Side-chain substitutions in a nanobody directed at a bacterial HEPN domain

The starting design was a 125-residue nanobody (VHH) that lay against helices and an adjoining loop of a bacterial HEPN domain-containing protein, making contact through CDR3 and CDR2. All structures and binding effects described here were computed, and none was measured. Residues are numbered sequentially along each chain, not by an antibody scheme.

Target sequence: MGHHVFPQRPRRRHQNSVTSSEEAQALLAGAKKRLDYARSNHESEMYGPATSLAYYAVFYAAQAVIAHHRQSAKTHRGVQNLFWQLAVEGSDFPPETARIISTLETHRLKVDYTALIEVTKEDAAEAIHQAETFVKEVTAWFQRHRPT

Starting nanobody sequence: QVQLVESGGGSVQAGGSLRLSCAASGYTSSINMMGWFRQAPGKEREGVAALSRRVSFTYYADSVKGRFTVSLDNAKNTVYLQMNSLKPEDTALYYCAASRKFILFWERPSRYDYWGQGTQVTVSA

Predicted complex (target, then binder):
């Protein structure tokens, strides 16, 4: 058995499965952390940053589902498309909740686009609420689809 | 401060067109966002289309995309809603609305400061 060839260590193939589950849980934890940041920014009247953080919470939660399926995407549009394919078309994730990804990304882009846009307290709160709804549904989705 | 007056409503057959107008008067320099809403009997008021005056953003409800166009004539302080390929489900009281602030969730009526009286659009089958 050389350094490179040791078929007696089958854990490497199972390692990818375990690593995929660990990656998914780390991404979901990262999503929840972004929600905490978004709420803190809202409390500090930083409504633009709060809105952007709400999107990143959704982005990380969507990536958790993608990672669970052992896939990845390099772009924001790639994450949206792949999440829809895997979670909505291929599973039971509610389509209305999945649309939150594109809604909040659009708002993040506008917030980052120009200093002429000032986000209201109410709109930042709505963005956070939608992100909470999405992360909650991803959490529930994992509970329904736990690996062994 | 700001007054909004709609006009151009009426009755048309399905497939027809109408153009709604909303003339703004008063302290119109304060307006950042203008939009159109509609309310059918027994339903909640819903966003139809909106535009931002300071940036080149326009918004449409999915149910009207490709059929309706919102536009602004700054010289007349008037926003228009061109409604083409009208359907019976477009029948509603149409309201013009305006906000002093830019609105991310443009379809939310509670975000708007000023409202018109409404103009009726009726589309018969």
């Amino acid at each position: 058995m050389g350094h490179h060839v040791f078929p007696q260590r089958p854990r490497r193939r199972h390692q990818n499965s375990v690593t995929s589950s660990e990656e998914a849980q780390a991404l979901l934890a990262g999503a929840k952390k972004r929600l905490d940041y978004a709420r803190s920014n809202h409390e500090s009247e930083m409504y633009g940053p709060a809105t952007s953080l709400a999107y990143y919470a959704v982005f990380y939660a969507a990536q958790a589902v993608i990672a669970h399926h052992r896939q990845s995407a390099k772009t924001h549009r790639g994450v949206q498309n792949l999440f829809w394919q895997l979670a909505v078309e291929g599973s039971d994730f509610p389509p209305e909740t999945a649309r939150i990804i594109s809604t909040l990304e659009t708002h993040r882009l506008k917030v980052d686009y120009t200093a002429l846009i000032e986000v209201t307290k109410e709109d930042a709160a709505e963005a956070i609420h939608q992100a909470e709804t999405f992360v909650k549904e991803v959490t529930a989705w994992f509970q329904r689809h736990r690996p062994t | 401060q700001v007054q909004l007056v709609e006009s151009g409503g009426g009755s048309v057959q399905a497939g027809g067109s109408l153009r709604l107008s909303c003339a703004a008067s008063g302290y119109t320099s304060s307006i950042n966002m203008m939009g159109w809403f509609r309310q059918a009997p027994g339903k909640e008021r819903e966003g139809v289309a909106a535009l931002s005056r300071r940036v080149s953003f326009t918004y449409y409800a999915d149910s009207v995309k490709g059929r309706f166009t919102v536009s602004l004539d700054n010289a007349k302080n008037t926003v228009y809603l061109q409604m083409n390929s009208l359907k019976p489900e477009d029948t509603a009281l149409y309201y013009c609305a305006a906000s002093r602030k830019f609105i991310l969730f443009w379809e939310r009526p509670s975000r708007y400061d000023y409202w018109g009286q409404g103009t009726q659009v009726t589309v018969s089958a």

In CDR3, L104 and F105 rested on the target's helices, R108 and R111 paired with its acidic E126 and D123, and K101 and F102 lay against its loop residues T120 and I117. In CDR2, V55 touched the target's L116, while F57 and Y59 met its K110. In each round, a script altered the running best, and the variant was compared with that design. Substitutions always refer to the nanobody.

In the first round, the model predicted impaired binding for F105S. The phenylalanine had packed against the target's H107, D123, E126, A127 and Q130, and with serine the nanobody could not be placed reliably. So small a side chain probably left most of that surface uncovered.

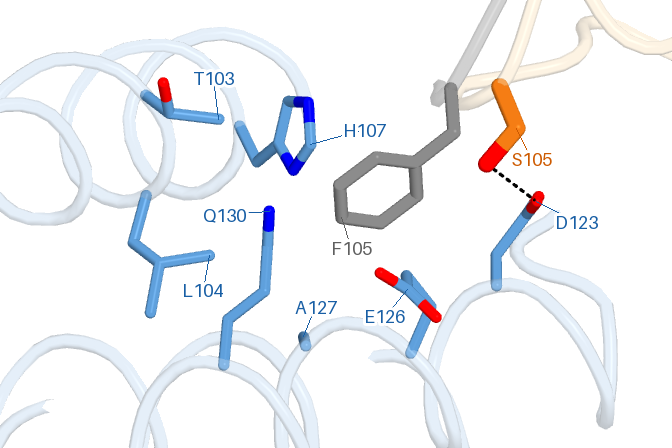
F105S near target H107, D123 and Q130, with the old side chain in gray, the new one in orange and target residues in blue. Only one of the repeated predictions is pictured each time, with dashes for its possible hydrogen bonds; some don't hold up in repeat predictions, and the text doesn't count them.

L104G, in the second round, weakened the modelled interface. Leucine had contacted the target's H107, K110, V119 and D123, with a backbone hydrogen bond to D123. Glycine gave no dependable pose, plausibly because it removed the hydrophobic side chain and loosened the backbone.

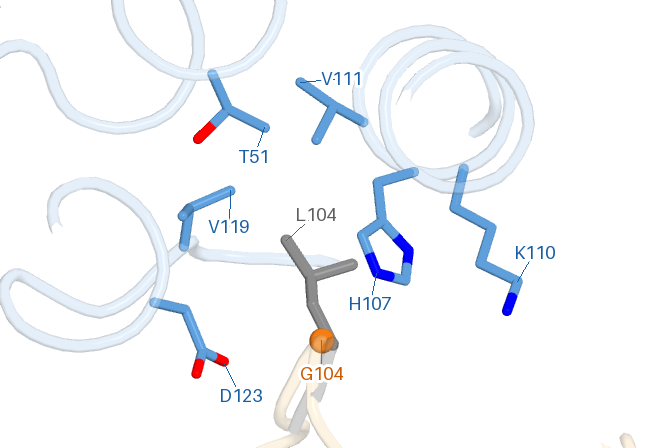
L104G, laid onto the earlier design's pose, near target H107, K110 and V119.

The L104I substitution of the third round also seemed, in the prediction, to hurt. Isoleucine matches leucine in size and hydrophobicity, yet no convincing complex emerged. Its branch lies closer to the backbone, which suggested that shape mattered between the target's H107, K110 and V119.

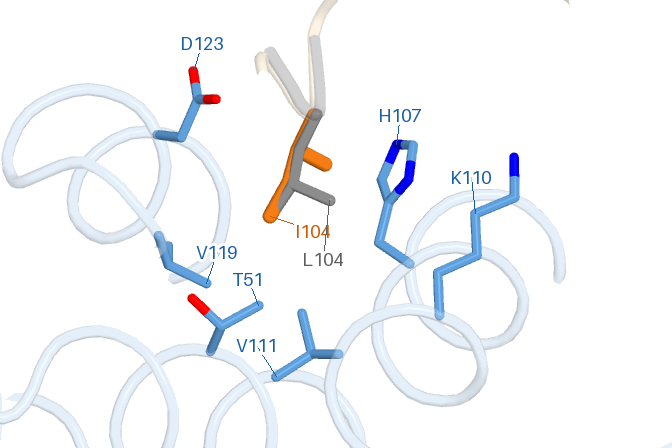
L104I among target H107, K110, V119 and D123.

In the fourth round, the F57D variant was predicted to recognize the target better than the running best. The CDR2 phenylalanine had packed against the target's K110, whereas aspartate formed a salt bridge with it. Pairing the charges may have outweighed the accompanying loss of the hydrogen bond from nanobody Y59 to that lysine. F57D was carried forward.

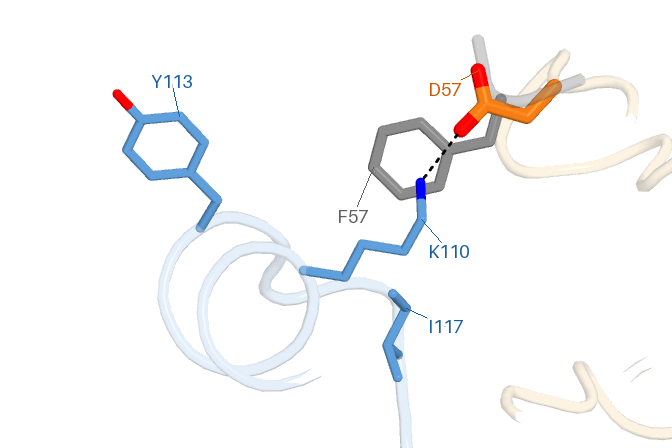
F57D beside target K110, Y113 and I117.

When F105V was introduced in the fifth round, predicted affinity fell sharply, and the model no longer settled on a pose. Valine is hydrophobic but short, and presumably could not span the target's surface from H107 to Q130 as the ring had.

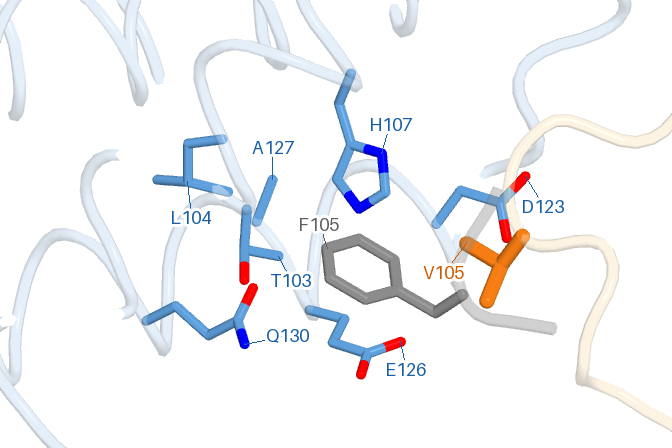
F105V facing target H107, A127 and Q130.

F105M, in the sixth round, was strongly detrimental to computed binding. Methionine has more reach than valine, but it too left the placement uncertain. The target's helices appeared to favor a flat, rigid ring here over a flexible chain.

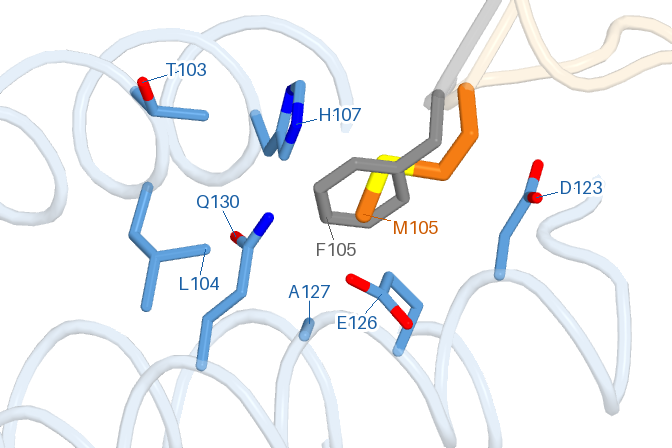
F105M near target H107, D123 and E126.

The seventh round repeated L104I, now alongside D57, and the model indicated severely impaired binding. Leucine's packing and its backbone bond to the target's D123 again gave way to an unresolved pose. The improvement in CDR2 evidently did not compensate.

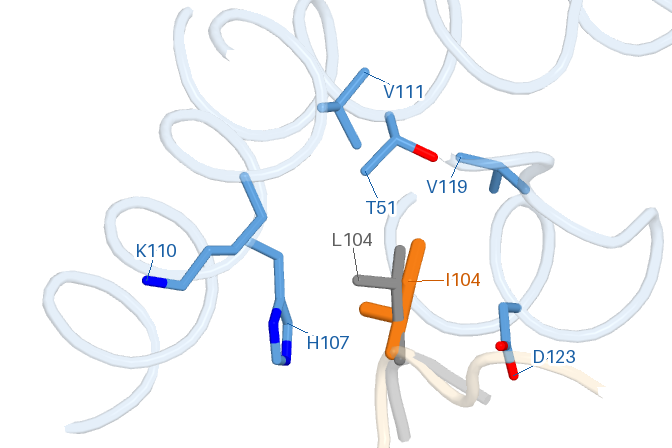
L104I shown with target H107, K110 and V119.

In the eighth round, F105Y strengthened the modelled interface. Tyrosine kept the ring's packing against the target's H107, D123, E126 and Q130, and added hydrogen bonds to Q130 and the backbone of A127. Nanobody R108 also regained packing on E126 that had lapsed since the start. The hydroxyl probably found polar partners at the edge of a site already suited to the ring. F105Y joined the running best.

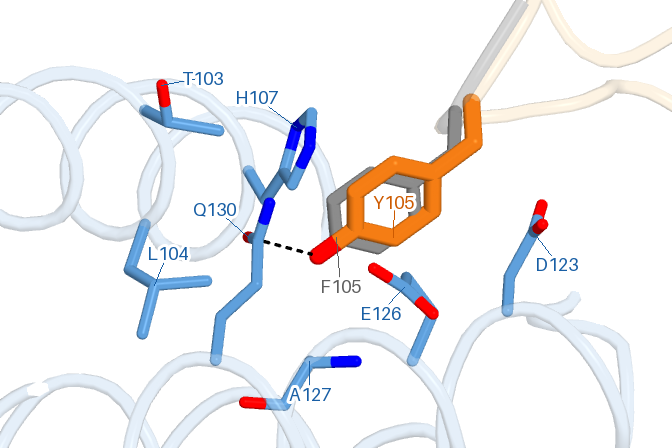
F105Y alongside target H107, A127 and Q130.

The ninth round's R111N substitution seemed to hurt predicted binding badly. This CDR3 arginine had formed a salt bridge with the target's D123, packed on E122 and hydrogen-bonded to the E122 backbone. Asparagine yielded no reliable pose, probably because it lacked the charge and length to engage this acidic patch.

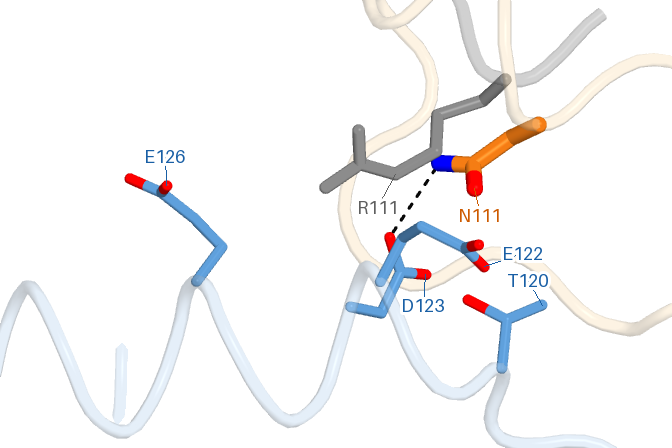
R111N opposite target E122 and D123.

In the D57W variant of the tenth round, predicted recognition was about equal to that of the running best. By then the aspartate had no persistent contact with the target. Tryptophan packed against the target's K110, T114 and I117, and nanobody V55 gained contact with L116. The added packing brought no clear advantage, suggesting a tolerant position, and D57 stayed.

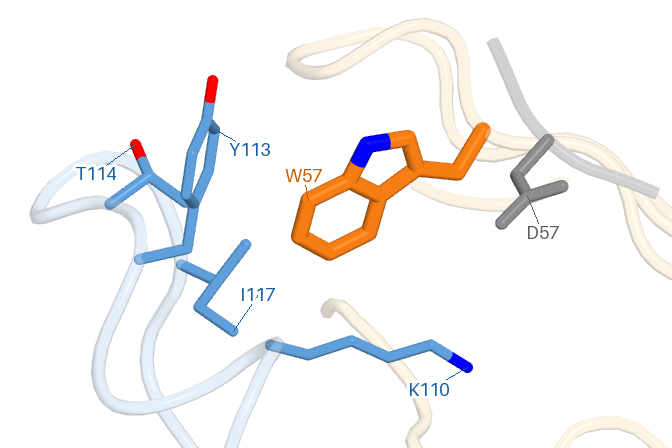
D57W near target K110, T114 and I117.

With F102Y in the eleventh round, computed affinity rose. Both the old and the new CDR3 ring packed against I117 in the target's loop, so the contacts did not explain the gain. The substitution was kept.

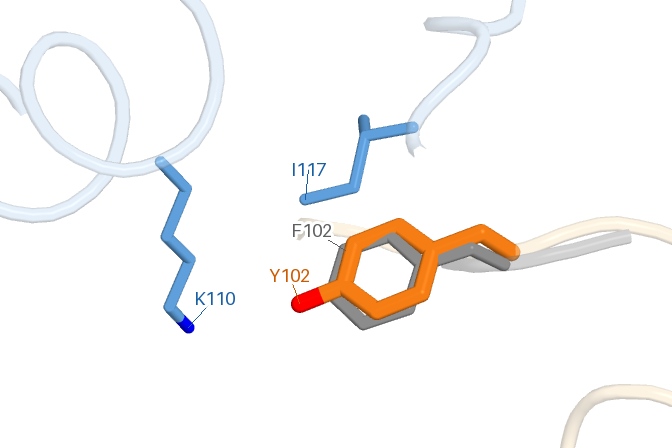
F102Y with target K110 and I117.

Reverting through Y105F in the twelfth round was detrimental to predicted binding. The ring still covered the same surface, but the hydrogen bonds to the target's Q130 and A127 backbone disappeared, as did the packing of nanobody R108 on E126. This mirrored the eighth round and supported a contribution from the hydroxyl itself.

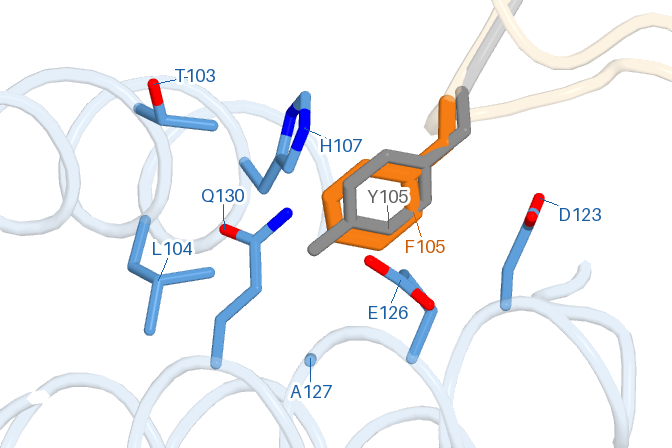
Y105F next to target H107, A127 and Q130.

For R111Y, in the thirteenth round, the model predicted greatly impaired binding and offered no trustworthy pose. Tyrosine is large and can donate a hydrogen bond, but cannot replace arginine's salt bridge to the target's D123. Together with asparagine, it pointed to a need for positive charge, arginine's particular geometry, or both.

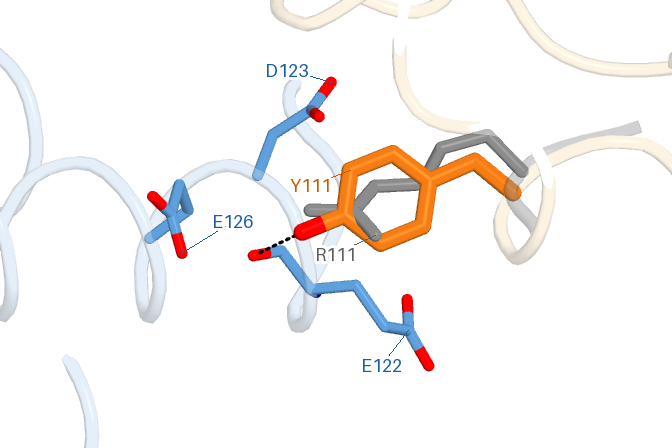
R111Y facing target E122, D123 and E126.

L104Y greatly weakened the modelled interface in the fourteenth round, leaving the nanobody without a well-defined position. The space that leucine had filled among the target's H107, K110, V119 and D123 may have been too confined for a rigid aromatic side chain.

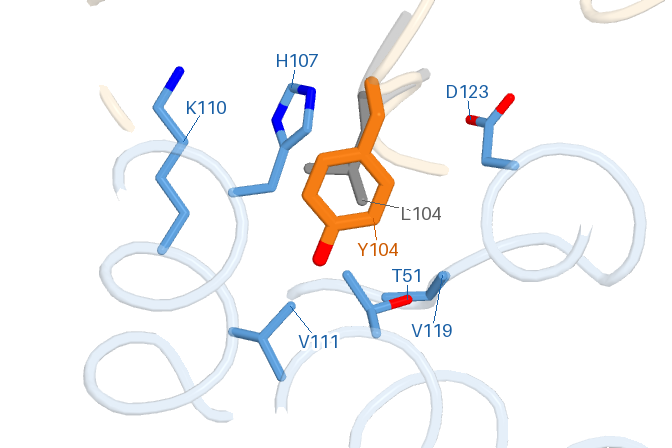
L104Y amid target H107, K110, V119 and D123.

In the fifteenth round, L104V also seemed to hurt considerably, with no secure pose predicted. Valine branches near the backbone like isoleucine and is smaller than leucine, so it probably could not reproduce the packing on the target's H107, K110 and V119. Smaller, larger and isomeric replacements had all fared worse than leucine.

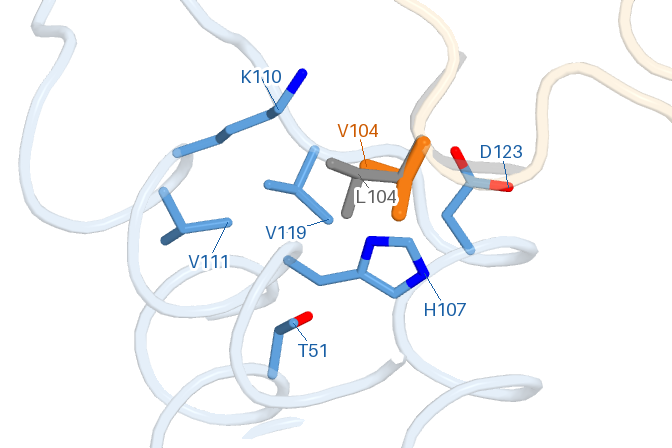
L104V close to target H107, K110 and V119.

In the V55N variant of the sixteenth round, predicted recognition was poorer than in the running best. The CDR2 valine had packed against the target's I117, which asparagine only grazed. A polar amide was probably a poor partner for this hydrophobic part of the loop.

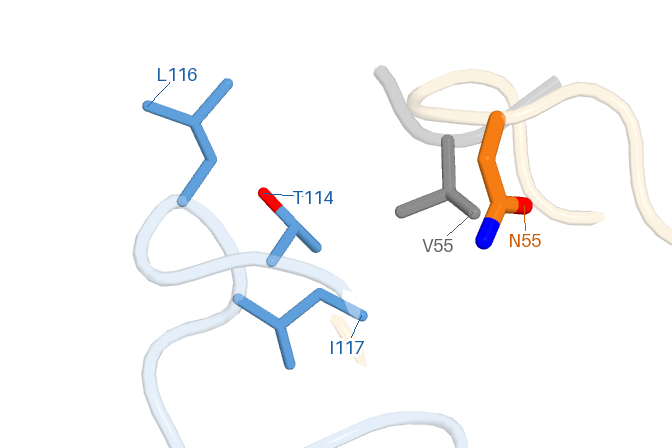
V55N by target T114, L116 and I117.

When Y59F, I103S and R108Y were introduced together in the seventeenth round, predicted affinity rose. In CDR2, residue 59 made only glancing contact with the target's K110 before and after. In CDR3, isoleucine 103 had scarcely reached the target's D123, whereas serine hydrogen-bonded to it. Tyrosine 108 exchanged arginine's salt bridge with the target's E126 for a hydrogen bond while retaining the packing.

Elsewhere, nanobody D57 recovered its salt bridge to K110, and both the L104 backbone and Y105 gained hydrogen bonds to the target's H107, although L104 stopped packing on D123. The richer hydrogen bonding may explain the improvement, but no single substitution could be credited. All three were retained.

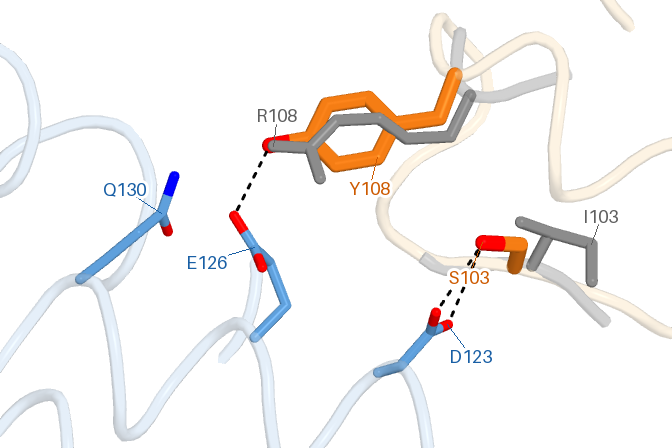
R108Y and I103S with target D123, E126 and Q130.

This variant was the best design overall. It carried F57D, Y59F, F102Y, I103S, F105Y and R108Y, had a confidently modelled interface, and was predicted to bind far better than the starting design.

Final nanobody sequence: QVQLVESGGGSVQAGGSLRLSCAASGYTSSINMMGWFRQAPGKEREGVAALSRRVSDTFYADSVKGRFTVSLDNAKNTVYLQMNSLKPEDTALYYCAASRKYSLYWEYPSRYDYWGQGTQVTVSA

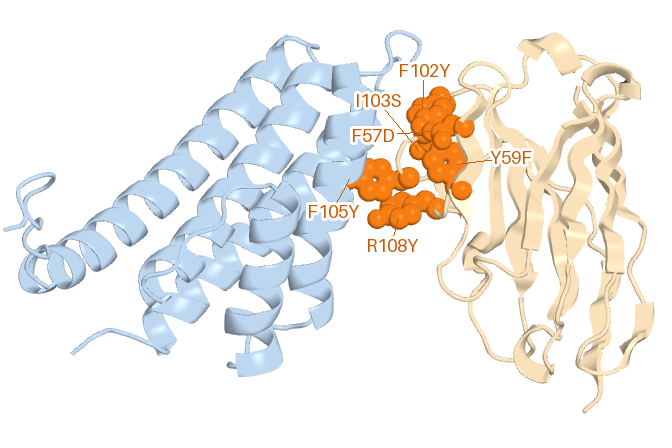
The whole final complex, with the target in pale blue, the nanobody in pale orange and side chains that differ from the start as orange spheres.

For this target, the predictions favored an interface carried by nanobody positions 104, 105 and 111. They called for leucine at 104, fitted against the target's H107, K110 and V119, and an aromatic ring at 105, preferably tyrosine with its hydrogen bonds to Q130 and the A127 backbone. At 111 they favored arginine, paired with the target's D123.

Around this core, the predictions preferred hydrophobic valine at 55 and tyrosine at 102, both against the target's I117. Position 57 accepted aspartate or tryptophan near the target's K110. Serine at 103 and tyrosine at 108, hydrogen-bonded to the target's acidic residues, were supported only in combination with phenylalanine at 59. The choices to avoid, on these predictions, were glycine, β-branched residues or a bulky ring at 104, non-aromatic residues at 105, uncharged replacements at 111 and a polar amide at 55.